# Side-chain swaps in a minibinder against a Streptomyces antitoxin-domain protein

The target is the antitoxin Xre/MbcA/ParS-like toxin-binding domain-containing protein from Streptomyces.

Target sequence: MTRTSDRTTTDLTAWLGEPLTDRLTDAEQREAAHRIFRHIADQEEEATARNWMIGMNPHLNDQAPLLAIAAGQTADVDAAARAYIDGVWT

Starting binder sequence: SERERRRRRELFLRRKRRRIAKILKDMEEEEEKVKEWYKKKMEKVDDEEEREELEDELEEKLSKLDNFYTKEILKILEEEEED

Backbone model:
């Protein structure tokens, strides 16, 4: 558990920086952000996934997906990420 | 009125979105400059130890840029509309 959490936080910090990663105070939130980042990055590239995570998203009430995860809206962010990957939203 | 309040909200959000897009563009441009510097330096290095030192320097430079720009982005994302 501790090793997994440490690795997840390290990856997120490398991808998104400390200020944004620190907003994910819950291990489940960090793991969700890690999973969602990897889904997008595996289909596109890491720079694209980063921009997606921190840009305002109209499908999330103009929240950044990262902050929506921090607010407990992980299911909505999962759905938005899947729609983005499938190319069904604009 | 409710229509006026909605219009103020929309203008606030549009300005906020534009500011964040600008910062993201600036961050990408600065990171590209660092990566170009790294590419040019790496072309002139044959030694494994020197390659590792350049890779560490690249990581440090990118980390500093990431922390700087994402801190600014977070500030803007958390701004609230003025009453």
């Amino acid at each position: 558990m501790t090793r997994t959490s440490d690795r997840t936080t390290t990856d997120l910090t490398a991808w998104l920086g400390e200020p944004l990663t620190d907003r994910l105070t819950d291990a489940e939130q960090r793991e969700a952000a890690h999973r969602i980042f990897r889904h997008i990055a595996d289909q596109e590239e890491e720079a694209t996934a980063r921009n997606w995570m921190i840009g305002m998203n109209p499908h999330l009430n103009d929240q950044a997906p990262l902050l929506a995860i921090a607010a407990g809206q992980t299911a909505d962010v999962d759905a938005a990420a899947r729609a983005y990957i499938d190319g069904v939203w604009t | 009125s409710e229509r006026e309040r909605r219009r103020r909200r929309e203008l606030f959000l549009r300005r906020k979105r534009r500011r964040i897009a600008k910062i993201l563009k600036d961050m990408e441009e600065e990171e590209e400059k660092v990566k170009e510097w790294y590419k040019k330096k790496m072309e002139k290095v044959d030694d494994e130890e020197e390659r590792e030192e350049l890779e560490d320097e690249l990581e440090e430079k990118l980390s500093k840029l990431d922390n700087f720009y994402t801190k600014e982005i977070l500030k803007i994302l958390e701004e609230e509309e003025e009453d």

All structures and effects on binding described here are predicted by computation, not measured.

## Step 1: L74K

L74, on the binder's second helix, lies against target residues P19, L20, R23 and L67. The swap replaces it with a positively charged lysine.

With L74K, predicted binding suffers severely. The variant has no reliable placement on the target, so the cause must be inferred: a charge is probably costly among these largely nonpolar neighbours, especially beside the target's positive R23. The starting design remains the running best.

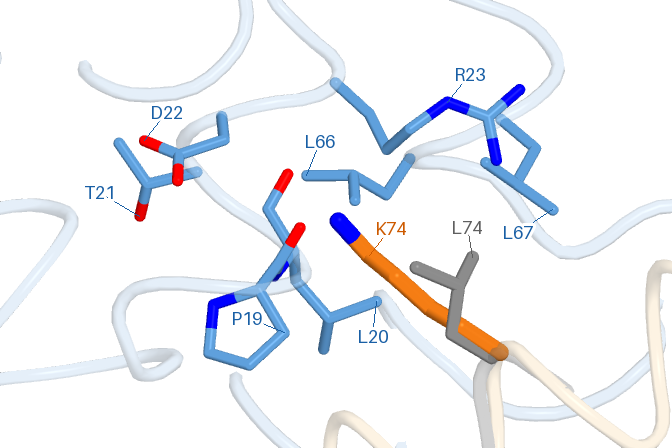
L74K, overlaid on the earlier design's pose, with the old side chain in gray, the new one in orange and target residues, including P19, L20, R23 and L67, in blue. These views use one predicted model apiece and draw its polar contacts as dashes; some don't hold up in repeat predictions, and the text doesn't count them.

## Step 2: E28Y/E78F

Two binder glutamates become aromatic. E28, on the first helix, hydrogen-bonds to target N51, and E78, on the second, forms a salt bridge with target R23.

Predicted affinity for the E28Y/E78F variant drops sharply, and the pair is discarded. No trustworthy complex emerges. Removing two polar pairings may explain the loss, although neither swap can be singled out.

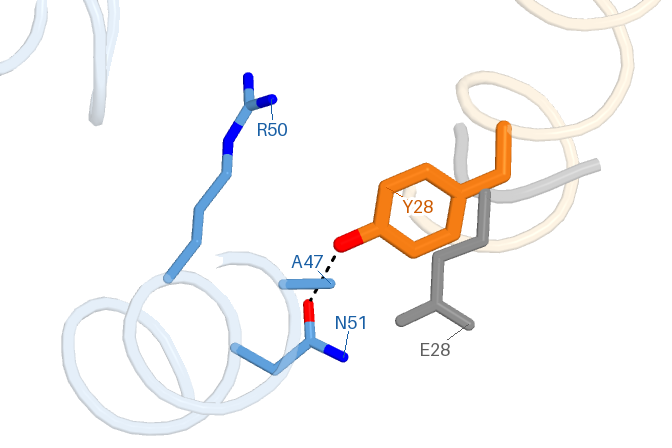
E28Y beside target residues A47, R50 and N51.

## Step 3: M27F/T70D

M27, on the binder's first helix, rests against target R50, while T70, on the second, touches target L20. The swaps introduce an aromatic ring and a negative charge, respectively.

In the M27F/T70D variant, modelled recognition of the target is better. D70 keeps the contact with target L20, adds P19 and forms a salt bridge with R50, whereas F27 finds no lasting partner. Elsewhere, binder L13 gains contact with target D62, and binder E78 settles against target R23 and L67. The links from binder L24, E28 and E31 to target I54, N51 and R50, respectively, disappear.

Pairing the target's arginine with an acid at position 70 is a plausible source of the gain, but a contribution from F27 cannot be excluded. Both swaps enter the running best.

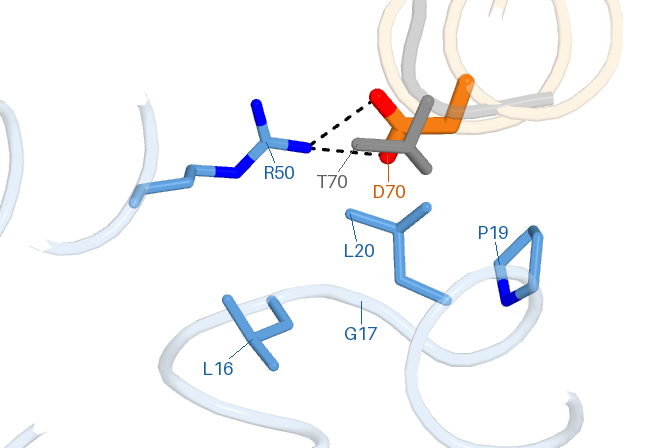
T70D among target residues L16, G17, P19, L20 and R50.

## Step 4: L13F/I20V

On the binder's first helix, L13 touches target M56 and D62, and I20 also meets M56. The first side chain grows and the second shrinks.

The L13F/I20V variant looks, in the prediction, like a worse binder than the running best. F13 keeps the same partners, but V20 only grazes target M56. On the second helix, binder N67 and L74 lose target P19 and binder E78 lies less closely against target R23, although binder I73 and L74 gain target I54 and R23, respectively. Valine may be too short to cover the methionine, or the larger ring may shift the fit. Neither swap is kept.

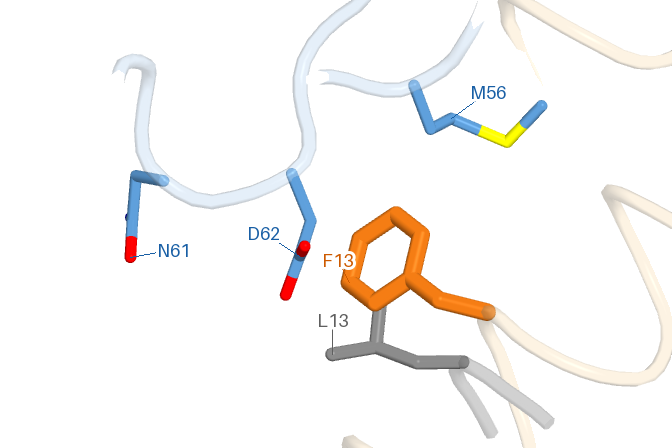
L13F beside target residues M56, N61 and D62.

## Step 5: L13A/E78W

Binder L13, which contacts target M56 and D62, is trimmed to alanine. Binder E78, which lies along target R23 and L67 and pairs with the arginine's charge, becomes tryptophan.

Against the running best, L13A/E78W is predicted to lose heavily on binding, and it is set aside. Its position on the target is uncertain. Lost nonpolar contact on one helix, a bulky ring displacing a salt bridge on the other, or both could be responsible.

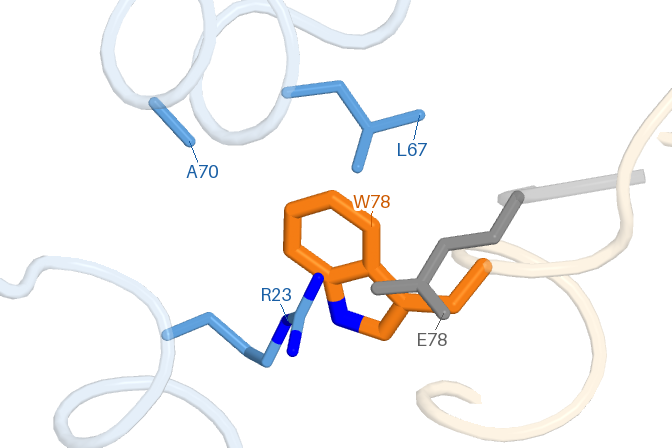
E78W near target residues R23, L67 and A70.

## Step 6: R17Y/D70R

R17, on the binder's first helix, leans on target M56 and forms a salt bridge with D62. Binder D70 touches target P19 and L20 and pairs with R50. The swaps remove one charge and reverse the other.

The model estimates that R17Y/D70R greatly diminishes binding, so the running best stands. There is no dependable structure to inspect, but neither salt bridge can survive these swaps, and an arginine at position 70 would probably repel target R50.

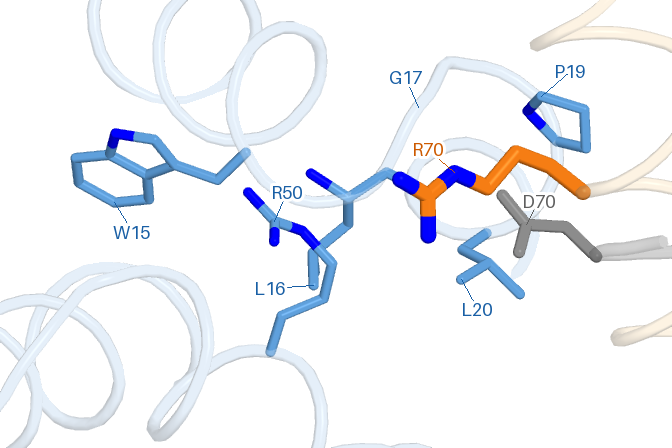
D70R with target residues including L16, P19, L20 and R50.

## Step 7: R9I/I20T

On the binder's first helix, R9 only brushes target N61, while I20 sits against target M56. The former becomes nonpolar, the latter smaller and more polar.

With R9I/I20T, computed binding suffers badly, and both swaps are dropped. No convincing bound arrangement is found. Threonine may be a poor partner for the target's methionine, although the loss of binder R9 could also matter.

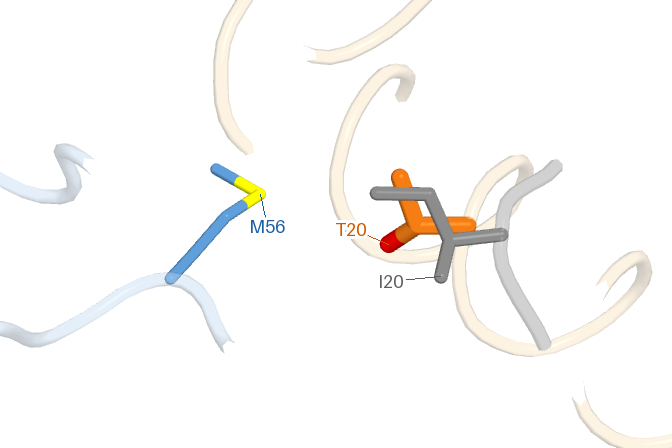
I20T next to target residue M56.

## Step 8: R9S/L74W

Binder R9, with its marginal contact to target N61, becomes serine. Binder L74, now resting on target P19 and L20, becomes tryptophan.

Predicted affinity for the R9S/L74W variant falls steeply, leaving the running best unchanged. The new contacts cannot be assigned with confidence. One reading is that the indole ring is too large for the space leucine fills, but this step does not separate that from the effect of R9S.

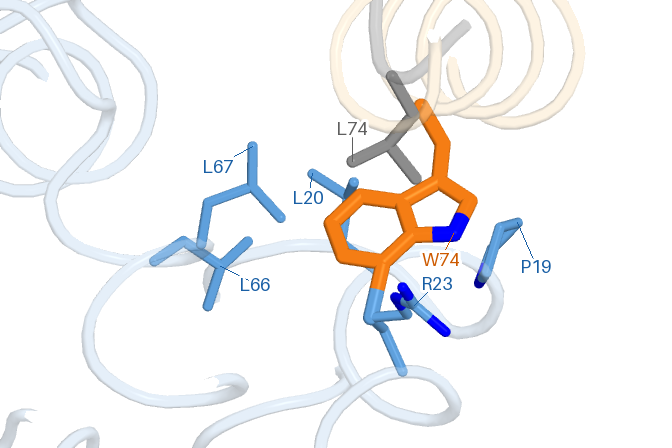
L74W among target residues P19, L20, R23, L66 and L67.

## Step 9: D66E

D66, on the binder's second helix, pairs with target R50 in the starting design but has no persistent target contact in the running best. Glutamate keeps its charge and adds a methylene group.

In the D66E variant, predicted recognition of the target is better. E66 lies against target R50 and forms a salt bridge with it, while binder E78 loses its close packing with target R23 but keeps that charge pair. This lone swap accounts for the gain, probably because the longer side chain brings its carboxylate within reach of the arginine. E66 is carried forward, joining binder D70 at target R50.

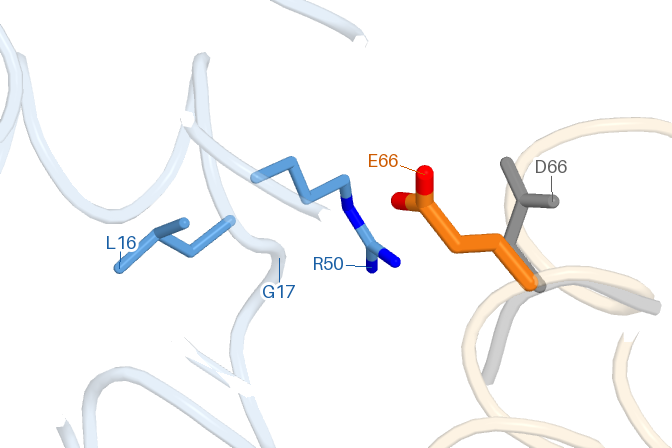
D66E beside target residues L16, G17 and R50.

## Step 10: R17K/L74V

Both swaps preserve chemical class. Binder R17 contacts target M56 and pairs with D62, and binder L74 covers target P19 and L20.

The R17K/L74V variant looks, as modelled, like a much worse binder than the running best, and it is not kept. It settles into no credible complex. Lysine lacks arginine's broad hydrogen-bonding group, while valine is shorter than leucine and less suited to a helix. Either difference could matter even though charge and nonpolar character are retained.

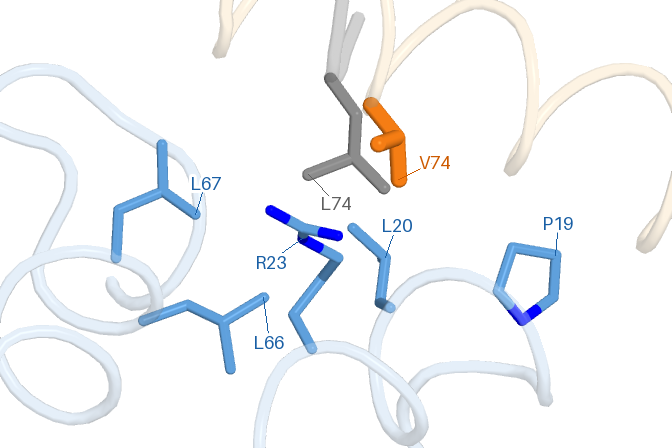
L74V facing target residues P19, L20, R23, L66 and L67.

## Step 11: E78F

Binder E78 forms a salt bridge with target R23 and touches L67. This time phenylalanine replaces it with no accompanying swap.

Against the running best, E78F is expected to lose on binding by a wide margin. The binder can no longer be placed reliably. The design as it stands seems to depend on the salt bridge, with the ring alone offering too little in exchange. E78 stays.

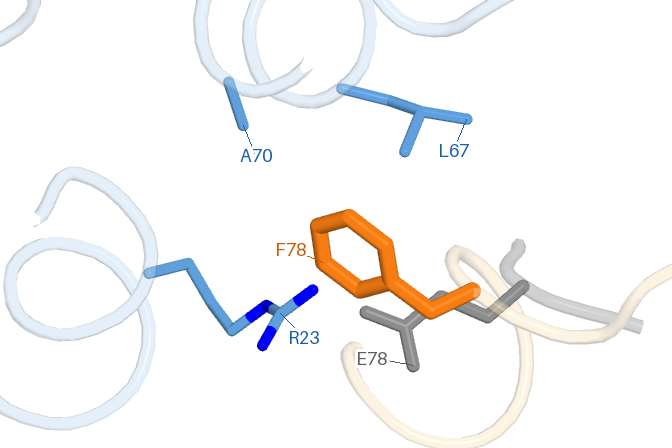
E78F near target residues R23, L67 and A70.

## Step 12: N67W/L74Y

On the binder's second helix, N67 touches target P19, and L74 touches both P19 and L20. Each becomes a large aromatic residue.

The model estimates that N67W/L74Y sharply diminishes binding, and the pair is rejected. The bound geometry is unresolved. Crowding around target P19 is a reasonable guess, consistent with the earlier variant carrying L74W, though either ring could be the cause.

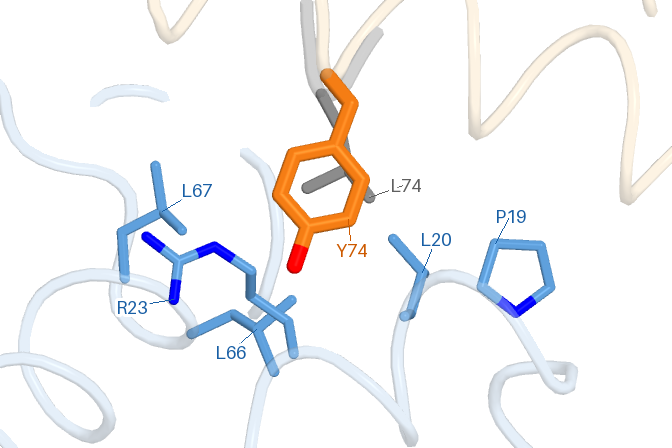
L74Y, overlaid on the earlier design's pose, with target residues P19, L20, R23, L66 and L67.

## Step 13: I20R/D70E

Binder I20 rests on target M56, and binder D70 touches target P19 and L20 while pairing with R50. The swaps give the first a positive charge and lengthen both.

With I20R/D70E, predicted binding is essentially unaffected. Binder R20 still meets target M56 and hydrogen-bonds to the backbone of I54. Binder E70 keeps the aspartate's partners, adding target G17 and a hydrogen bond to the backbone of L20. Elsewhere, binder L77 gains target I54, and binder E66 loses its packing against target R50.

The arginine's hydrocarbon stem may stand in for isoleucine while glutamate preserves the salt bridge, although opposing effects could also cancel. The added contacts bring no clear advantage, and neither swap is adopted.

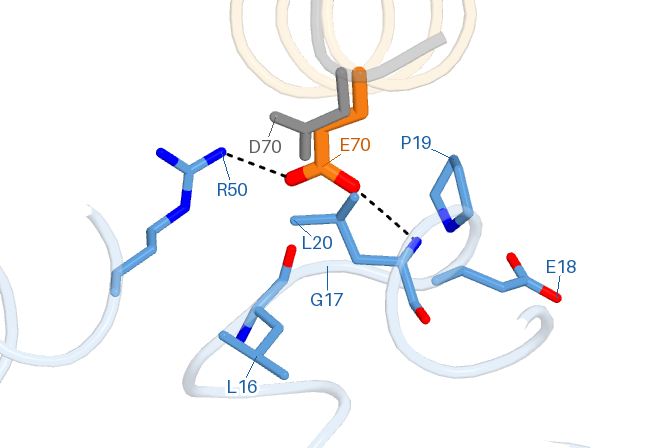
D70E among target residues including G17, P19, L20 and R50.

## Step 14: L24M

L24, on the binder's first helix, has no stable contact with the target in the running best. Methionine offers a longer, more flexible nonpolar chain.

Predicted affinity for the L24M variant stays about the same. M24 merely skims target N51, presumably burying too little surface to matter. Leucine is retained.

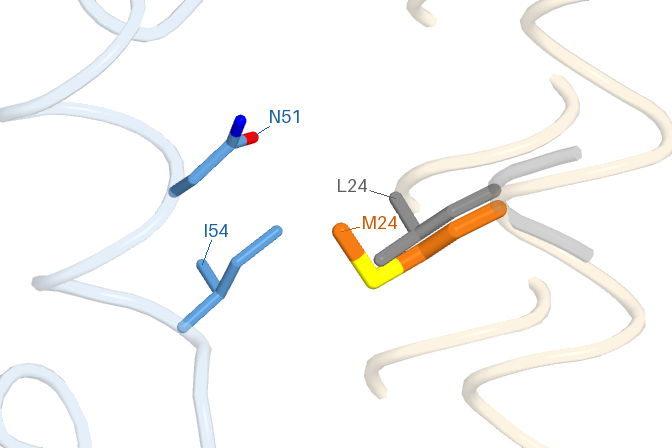
L24M near target residues N51 and I54.

## Step 15: L77W/E78Y

These are neighbours on the binder's second helix. L77 touches target A64 and L67, while E78 touches target L67 and forms the salt bridge with R23. Both become aromatic.

In the L77W/E78Y variant, computed recognition of the target is better. W77 spans target L20, I54, A64, L66 and L67 and hydrogen-bonds to the backbone of I54. Y78 gives up the salt bridge and makes only glancing contact with target R23 and L67. Binder I20 and L24 gain target I54, and L24 also reaches target N51, while binder L13 and K71 lose target M56 and P19, respectively.

Tryptophan seems well suited here, since its broad ring can cover nonpolar side chains while its NH serves a backbone carbonyl. That may offset the missing salt bridge, explaining why a ring at position 78 is tolerated now but not in step 11. Tyrosine could also behave differently from phenylalanine. Both swaps enter the running best.

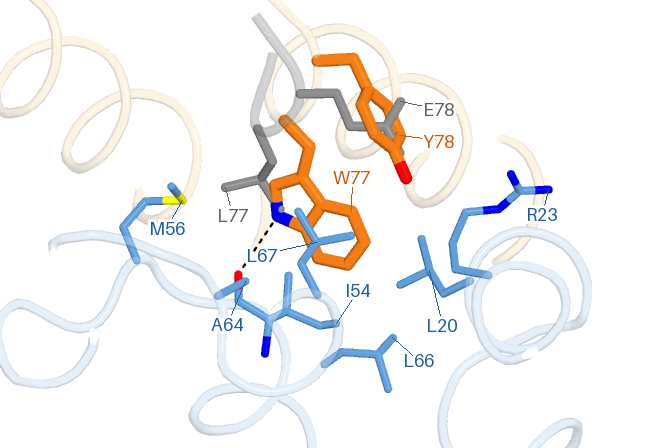
L77W/E78Y with target residues including L20, R23, I54, A64, L66 and L67.

## Step 16: I73V/W77L

I73, on the binder's second helix, lies against target L20 and I54. Binder W77 shares those partners, reaches target A64, L66 and L67, and bonds to the I54 backbone. Both side chains shrink.

The I73V/W77L variant looks, by prediction, like a far worse binder than the running best, and it is discarded. No well-defined complex is obtained. With leucine back at position 77 and tyrosine still at 78, the binder has neither the indole's contacts nor the former salt bridge. This fits an important role for W77, although shortening I73 may contribute.

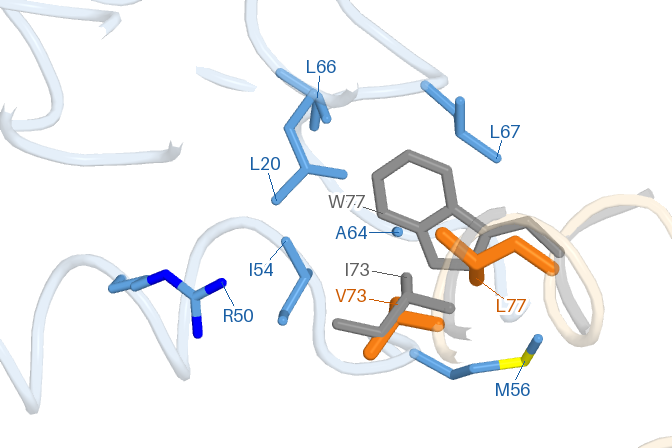
I73V/W77L with target residues including L20, I54, A64, L66 and L67.

## The design carrying M27F/D66E/T70D/L77W/E78Y

The best design overall comes from step 15 and includes the swaps from steps 3 and 9. It is predicted to bind far better than the starting design, and its interface is modelled with confidence.

Final binder sequence: SERERRRRRELFLRRKRRRIAKILKDFEEEEEKVKEWYKKKMEKVDDEEEREELEDELEEKLSKLENFYDKEILKIWYEEEED

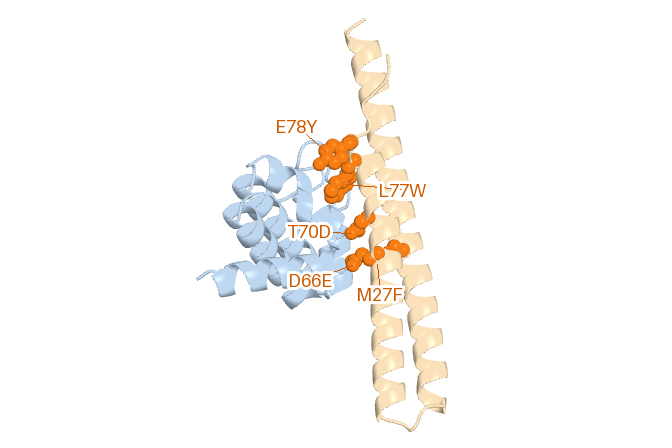
The whole final complex, with the target in pale blue, the binder in pale orange and the side chains that differ from the start as orange spheres.

## What this target wants from a binder

The predictions favor a nonpolar ridge on the binder's second helix, where I73, L74 and W77 together cover target P19, L20, I54, A64, L66 and L67. Tryptophan at 77, tested alongside Y78, adds a hydrogen bond to the target's backbone. Leucine is preferred at 74: lysine alone is very damaging, and variants with valine, tyrosine or tryptophan also fare badly, though each carries a second swap.

They also favor acids at binder positions 66 and 70, facing target R50. Glutamate outperforms aspartate at 66, and either acid appears workable at 70.

On the first helix, the favored design surrounds target M56 with K16, R17 and I20, while binder L13 touches target D62 and R17 pairs with its charge. Position 20 seems to need enough hydrocarbon to reach the methionine, which isoleucine and arginine both supply. Binder L24, F27 and E28 complete the final interface along target R50, N51 and I54.

The predictions argue against replacing the acid at binder position 78 with a ring while 77 remains leucine. Less certainly, because the evidence comes from paired swaps, they disfavor a positive charge at 70, replacement of R17, and smaller side chains at 20, 73 or 77.